Mutating an antibody Fv against a DUF1090 protein

The target is a DUF1090 domain-containing protein from Pseudomonadota.

Target sequence: MKKLSCLLVMAALASPAWADCTYPKKPGRIPDGNTATRDEMLAAQRVVKQYQADITAYLECLKAEHQAALDKDPSLSQKQKDQMTARYTQKNDAAVDEAQEVANRFNEQLRVYRAKNDK

Starting antibody Fv: VH: EVQLVQSGAEVKKPGSSVKVSCKASGGSFLLSAISWVRQAPGQGLEWMGVITPKYGTTNYAQKFQGRVTITADESTSTAYMELSSLRSEDTAVYYCARSSLVGPTFDSWGQGTLVTVSS VL: NFMLTQPHSVSESPGKTVTISCTRSSGSVLVYLVQWYQQRPGSAPTTVIYEGDQRPSGVPDRFSGSIDSSSNSASLTISGLKTEDEADYYCQSYDGTFRVIVFGGGTKLTVL

A model of the two together, with the target as the first chain:
């Protein structure tokens, strides 16, 4: 049971489509802390917290899918297992890095907001 | 959501060190900040420090600077707190607590680890 | 650094309403939001209010949080008091440079 997205890149190796883990939509614009209101900053914080929750769900889905793929085929070589694990690790790390970058961008604007509004 | 399970109670002699573990499950360890908070018998909550496990970045309360070391192991989703040069006044329940990367709310607490320092 | 000041104890009868204050010594409670934790004897703390006035799932709506900018304080209000509400209550806030956390001294709520 392989992901449709992998096979679409290889076009010539068509496989049946099946459900996969859906990557969450990245939040839109982060408010500028110099001009944002308190309500805008609170709303942005909520959106970023929800995005992190959605990424966490995506990471759990990836983990379950990877483990199921390893368990399903007892004929996998160690080299094949290593390649599958490398692809899983790459997706996992990319999602964590993006969620952290979004958090860092928000926290930077929050710092700007606080500096302006707590004198 | 995220569950935090701590290591068991310890009895220590003055001058020694203690290392308490905090294992996270049911969420993303790398999208968390893990704080350590202690409570002496009959006393209030006292924050000791925090780690961001992805980067290993820490910040310690001034009172514990030089005696506390907080570390994280990504592969086991476990944070550690080590307190050195123990004194009788370090007798306390030690908690770990989880917050998101964009807010300081502790949304999960470990069960607590009693550390008793006596001769 | 800053301090959070709470009353040492409060008491009230079942069915009544109690308010616990938390005053921040410097930095605005409108900017540095306050969290509230309940701790029953022998148990870990649990969140009852976060970000000034938000209630986690599973916390009864008789728990509410508020902010008073003129006194630079946050308040936890518990209406319809039940004996099970008897606990220690801590406010918590933070500093803006790093994740520096400060707790209030705690308030023992007695329900008589």
């Amino acid at each position: 049971m392989k992901k449709l997205s992998c096979l679409l890149v290889m076009a010539a190796l068509a496989s049946p489509a099946w459900a996969d883990c859906t990557y969450p939509k990245k939040p839109g614009r982060i408010p500028d802390g110099n001009t944002a209101t308190r309500d805008e900053m609170l709303a942005a914080q909520r959106v970023v917290k929800q995005y992190q929750a959605d990424i966490t769900a995506y990471l759990e889905c990836l983990k379950a899918e990877h483990q199921a793929a390893l368990d399903k085929d007892p004929s996998l070589s160690q080299k094949q297992k290593d390649q599958m694990t490398a692809r899983y690790t790459q997706k996992n790390d990319a999602a964590v890095d993006e969620a952290q970058e979004v958090a860092n961008r928000f926290n930077e604007q929050l710092r700007v907001y606080r500096a302006k509004n707590d004198k | 959501e995220v569950q935090l399970v701590q290591s068991g109670a310890e009895v220590k002699k003055p001058g020694s060190s203690v290392k308490v573990s905090c294992k996270a499950s049911g969420g993303s360890f790398l999208l968390s900040a893990i704080s350590w908070v202690r409570q002496a018998p009959g006393q209030g909550l006292e924050w000791m420090g925090v780690i961001t496990p992805k980067y290993g970045t820490t910040n310690y309360a001034q009172k514990f600077q030089g005696r506390v070391t907080i570390t994280a192991d990504e592969s086991t989703s476990t944070a550690y707190m080590e307190l050195s040069s123990l004194r009788s006044e370090d007798t306390a329940v030690y908690y770990c607590a989880r917050s998101s990367l964009v807010g300081p709310t502790f949304d999960s607490w470990g069960q607590g680890t009693l550390v008793t320092v006596s001769s | 650094n800053f301090m959070l000041t709470q009353p040492h104890s409060v008491s009230e009868s079942p069915g009544k309403t109690v308010t616990i204050s938390c005053t921040r010594s410097s930095g605005s409670v409108l900017v540095y939001l306050v969290q509230w934790y309940q701790q029953r004897p022998g148990s870990a703390p649990t969140t009852v209010i976060y970000e000034g006035d938000q209630r986690p799932s599973g916390v009864p709506d008789r728990f509410s949080g508020s902010i008073d900018s003129s006194s630079n304080s946050a308040s936890l209000t518990i209406s319809g008091l039940k004996t099970e509400d008897e606990a220690d209550y801590y406010c918590q806030s933070y500093d803006g440079t790093f994740r520096v956390i400060v707790f209030g001294g705690g308030t023992k709520l007695t329900v008589l």

The site is largely helical, spanning target residues R38 to E60 and V96 to D118, and mixes nonpolar patches with amide and charged side chains. Numbering runs sequentially along each chain. All structures and binding outcomes here are computed, not measured.

Step 1. The light chain changes G to R at position 27, in CDR-L1, where glycine only grazes target D118. With this mutation, the binder is predicted to grip the target about the same, so the starting design remains the running best. Arginine forms a salt bridge with D118, but the light-chain S28 backbone loses its hydrogen bond to that residue, perhaps cancelling the gain.

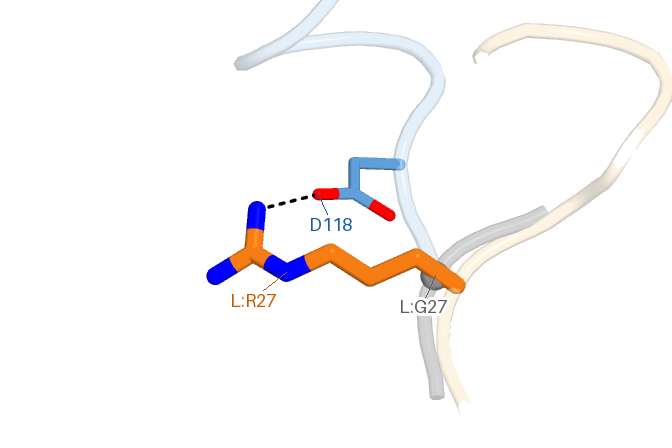
Light-chain G to R at position 27, with the old residue gray, the new one orange and target D118 blue. The close-ups each come from a single predicted structure, whose polar contacts are dashed; only those that persist from model to model count as bonds in the text.

Step 2. The heavy chain changes I to M at position 34, a CDR-H1 residue with no lasting target contact. This leaves the predicted hold as it was, and isoleucine stays. Methionine does not engage the target either, which probably explains the tie.

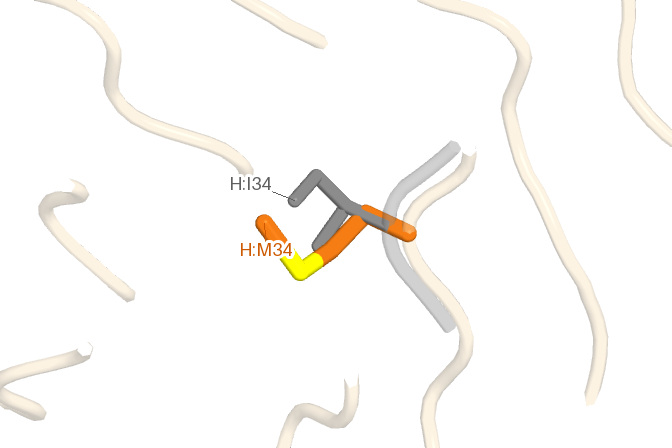
Heavy-chain I to M at position 34, with no target residue near enough to show.

Step 3. The heavy chain changes G to Q at position 103, in CDR-H3, where glycine brushes target Q45. The variant shows poorer predicted binding and is dropped. Glutamine hydrogen-bonds to Q45, but neighboring heavy-chain V102 loses its backbone bond to Q45 and its contact with target V48. The added side chain seems to unseat its neighbor.

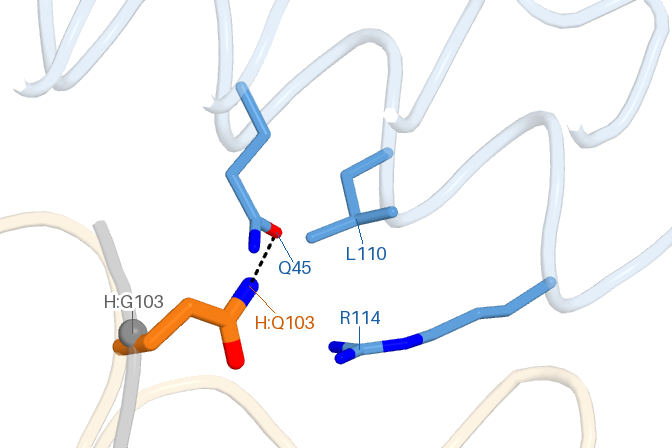
Heavy-chain G to Q at position 103, with target Q45, L110 and R114.

Step 4. The light chain changes V to S at position 31, in CDR-L1, where valine rests against target R114, N117 and D118. The modelled grip is far worse, so valine stays. Serine makes a backbone hydrogen bond to R114 but loses the packing, suggesting that valine's nonpolar bulk matters even among polar target residues.

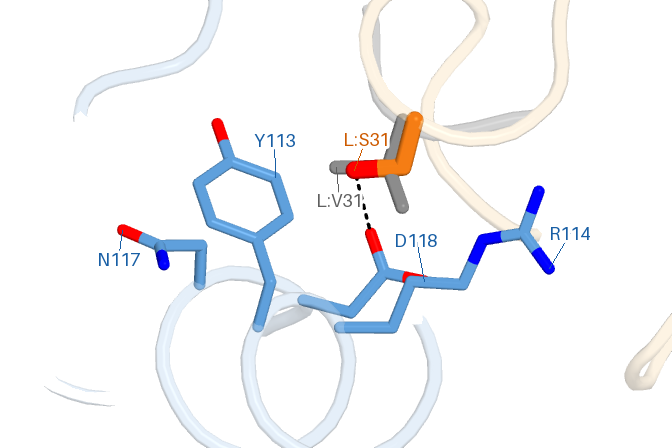
Light-chain V to S at position 31, with target Y113, R114, N117 and D118.

Step 5. The light chain changes Y to D at position 94, in CDR-L3, where tyrosine lies against target R114 and hydrogen-bonds to it. This leaves the predicted hold tighter, and the variant becomes the running best. Aspartate forms a salt bridge with R114, whose positive charge probably favors a carboxylate over a neutral ring.

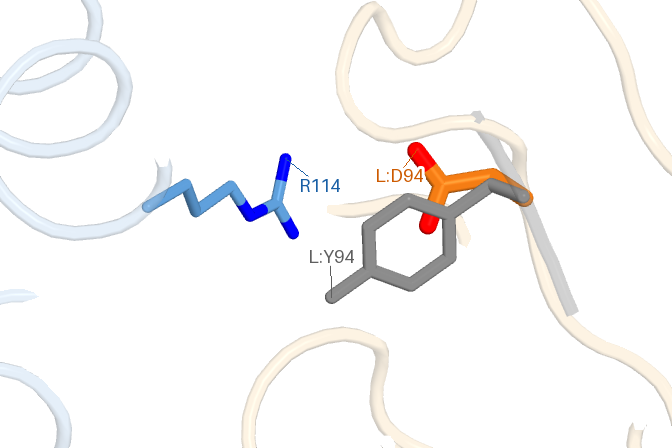
Light-chain Y to D at position 94, with target R114.

Step 6. The light chain changes L to Y at position 30, in CDR-L1, where leucine meets target R38 through packing and a backbone hydrogen bond. The variant shows essentially unchanged predicted binding and is set aside. Tyrosine makes the same contacts, so its ring apparently adds little.

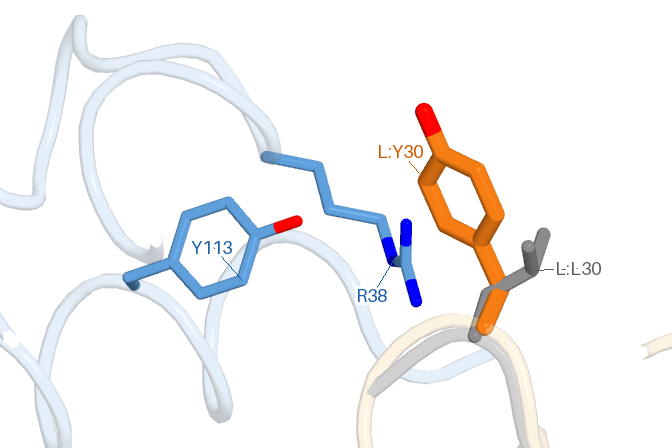
Light-chain L to Y at position 30, with target R38 and Y113.

Step 7. The heavy chain changes L to W at position 30, in CDR-H1, where leucine leans on target V96. With tryptophan, the binder is expected to grip worse, so leucine stays. The new residue still touches V96 and makes a backbone hydrogen bond to target Q100. However, heavy-chain L31 leaves target I55, and light-chain E51 loses a salt bridge to target R46. The large ring may shift how the whole binder sits.

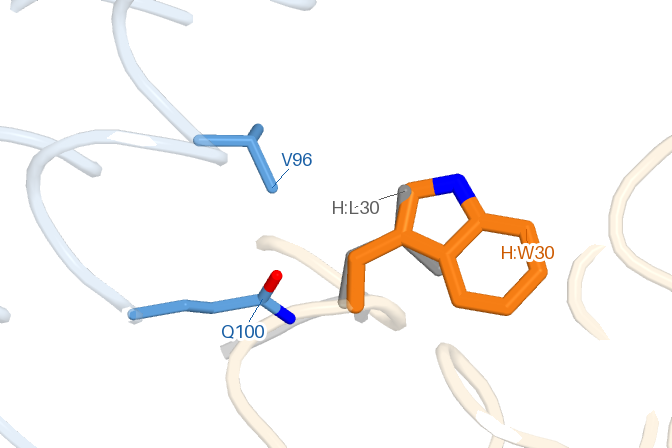
Heavy-chain L to W at position 30, with target V96 and Q100.

Step 8. The heavy chain changes S to N at position 28, in CDR-H1, where serine touches target T56. The computed hold is much as it was, and serine stays. Asparagine touches T56 too. Heavy-chain L31 again leaves target I55, so that loss alone is unlikely to explain step 7.

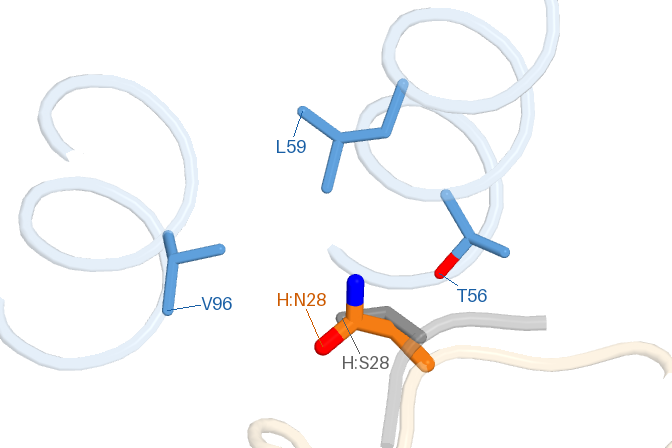
Heavy-chain S to N at position 28, with target T56, L59 and V96.

Step 9. The heavy chain changes T to N at position 52, in CDR-H2, where threonine has no consistent target contact. The variant shows better predicted binding, and the mutation joins light-chain D94 in the running best. Asparagine hydrogen-bonds to target Q100, while light-chain T97 settles against target N107. The amide probably reaches a partner that threonine's shorter side chain cannot.

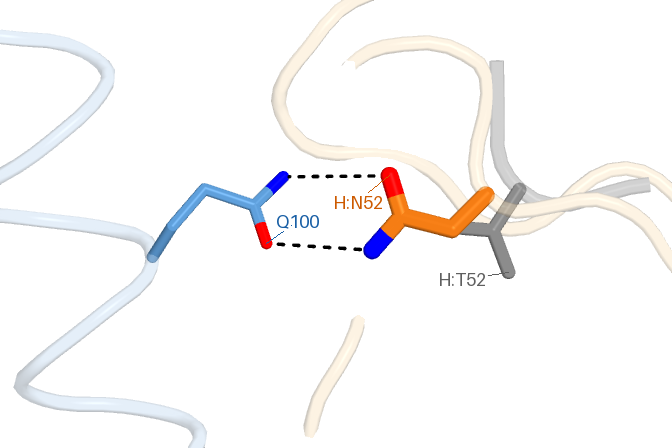
Heavy-chain T to N at position 52, with target Q100.

Step 10. The heavy chain changes L to V at position 30, where leucine now touches target V96 and bonds through its backbone to Q100. With valine, the predicted grip is about the same, and leucine stays. Valine keeps these contacts, although heavy-chain K54 loses its salt bridge to target D97 and its packing against Q100. This position seems to tolerate a smaller aliphatic side chain better than a bulky ring.

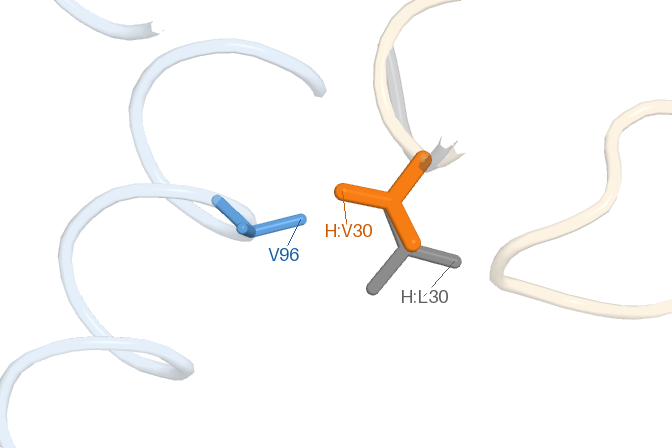
Heavy-chain L to V at position 30, with target V96.

Step 11. The light chain changes E to Y at position 51, in CDR-L2, where glutamate forms salt bridges with target R46 and K49. This leaves the modelled hold far looser, so glutamate stays. Tyrosine lies against target Q45 and R46, and light-chain L33 reaches target L42, but the salt bridges disappear, as do the contacts gained in step 9. New packing apparently cannot replace charge pairing at this basic patch.

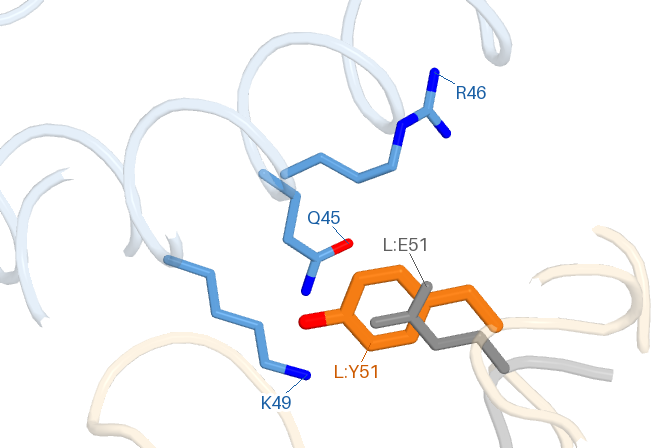
Light-chain E to Y at position 51, with target Q45, R46 and K49.

Step 12. The heavy chain again changes S to N at position 28, against target T56, now with heavy-chain N52 present. The variant shows about the same predicted binding and is not kept. Asparagine preserves the T56 contact, suggesting that either small polar residue serves.

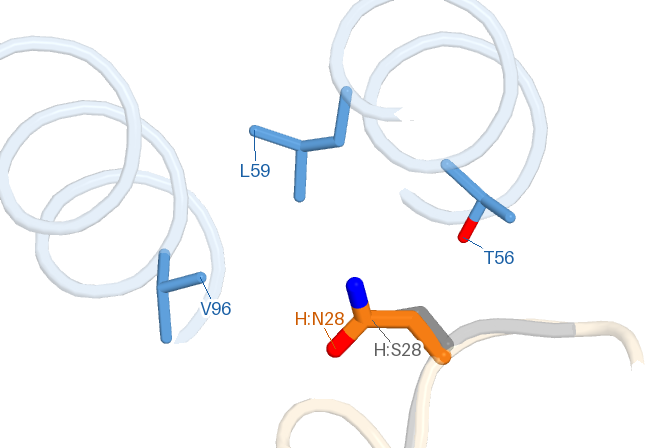
Heavy-chain S to N at position 28, with target T56, L59 and V96.

Step 13. The light chain changes G to Y at position 27, where glycine makes only glancing contact with target D118. With tyrosine, the binder is predicted to grip about the same, and glycine stays. The ring rests on D118, but light-chain S28 loses its backbone hydrogen bond there and light-chain Y32 its packing. Like arginine in step 1, tyrosine seems merely to trade contacts with its neighbors.

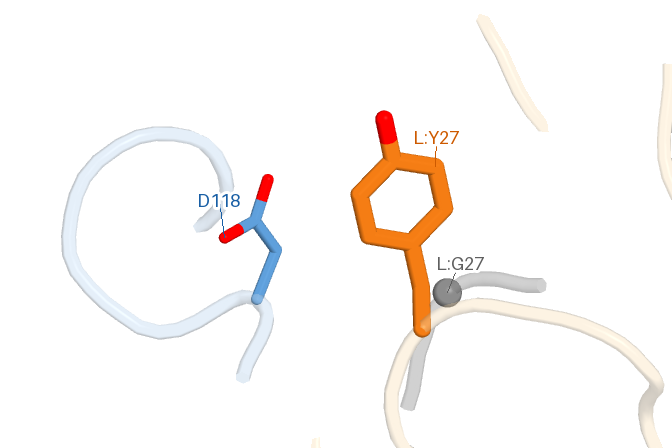
Light-chain G to Y at position 27, with target D118.

Step 14. The heavy chain changes L to Y at position 101, in CDR-H3, where leucine fits against target Q100 and A103 and bonds through its backbone to N107. This leaves the predicted hold far looser, and leucine stays. Tyrosine keeps the N107 bond and hydrogen-bonds to Q100, but loses A103. Heavy-chain L30, N52 and K54 all lose contacts with Q100, while heavy-chain G27 gains a backbone bond to target E60. The ring probably crowds the network around Q100.

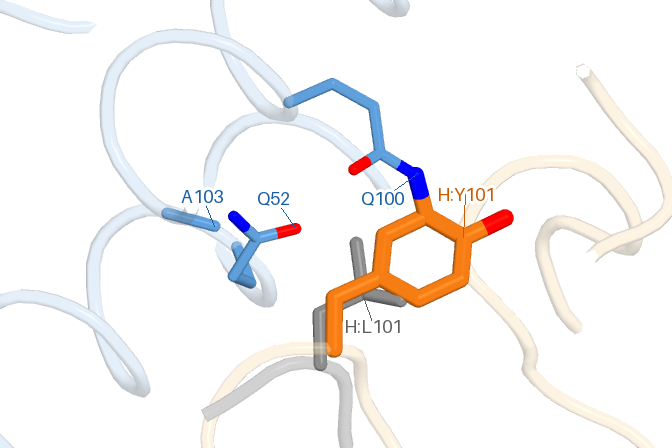
Heavy-chain L to Y at position 101, with target Q52, Q100 and A103.

The overall best is the design from step 9, carrying light-chain Y to D at position 94 and heavy-chain T to N at position 52. It is predicted to bind far better than the start, and its interface is modelled with confidence.

Final design: VH: EVQLVQSGAEVKKPGSSVKVSCKASGGSFLLSAISWVRQAPGQGLEWMGVINPKYGTTNYAQKFQGRVTITADESTSTAYMELSSLRSEDTAVYYCARSSLVGPTFDSWGQGTLVTVSS VL: NFMLTQPHSVSESPGKTVTISCTRSSGSVLVYLVQWYQQRPGSAPTTVIYEGDQRPSGVPDRFSGSIDSSSNSASLTISGLKTEDEADYYCQSDDGTFRVIVFGGGTKLTVL

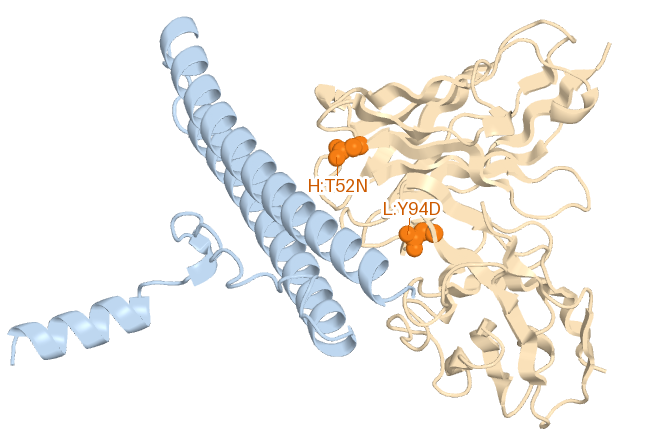
The final complex, with the target pale blue, the binder pale orange and the mutated side chains as orange spheres.

Against this target, the predictions favor acidic light-chain residues facing basic ones: E51 opposite target R46 and K49, and D94 opposite target R114. They also favor an amide at heavy-chain position 52 to reach target Q100. Medium-sized aliphatic side chains supply much of the packing: light-chain V31 against target R114 and N117, heavy-chain L101 against target Q100 and A103, and heavy-chain leucine or valine at position 30 against target V96. Heavy-chain V102, never mutated, sits among target V48, K49, A103 and F106.

The predictions disfavor large rings at heavy-chain positions 30 and 101, glutamine in place of heavy-chain G103, serine in place of light-chain V31, and tyrosine in place of light-chain E51. Light-chain positions 27 and 30 and heavy-chain positions 28 and 34 accept the mutations tried without benefit. A new contact is most likely to improve predicted binding when it leaves neighboring contacts in place.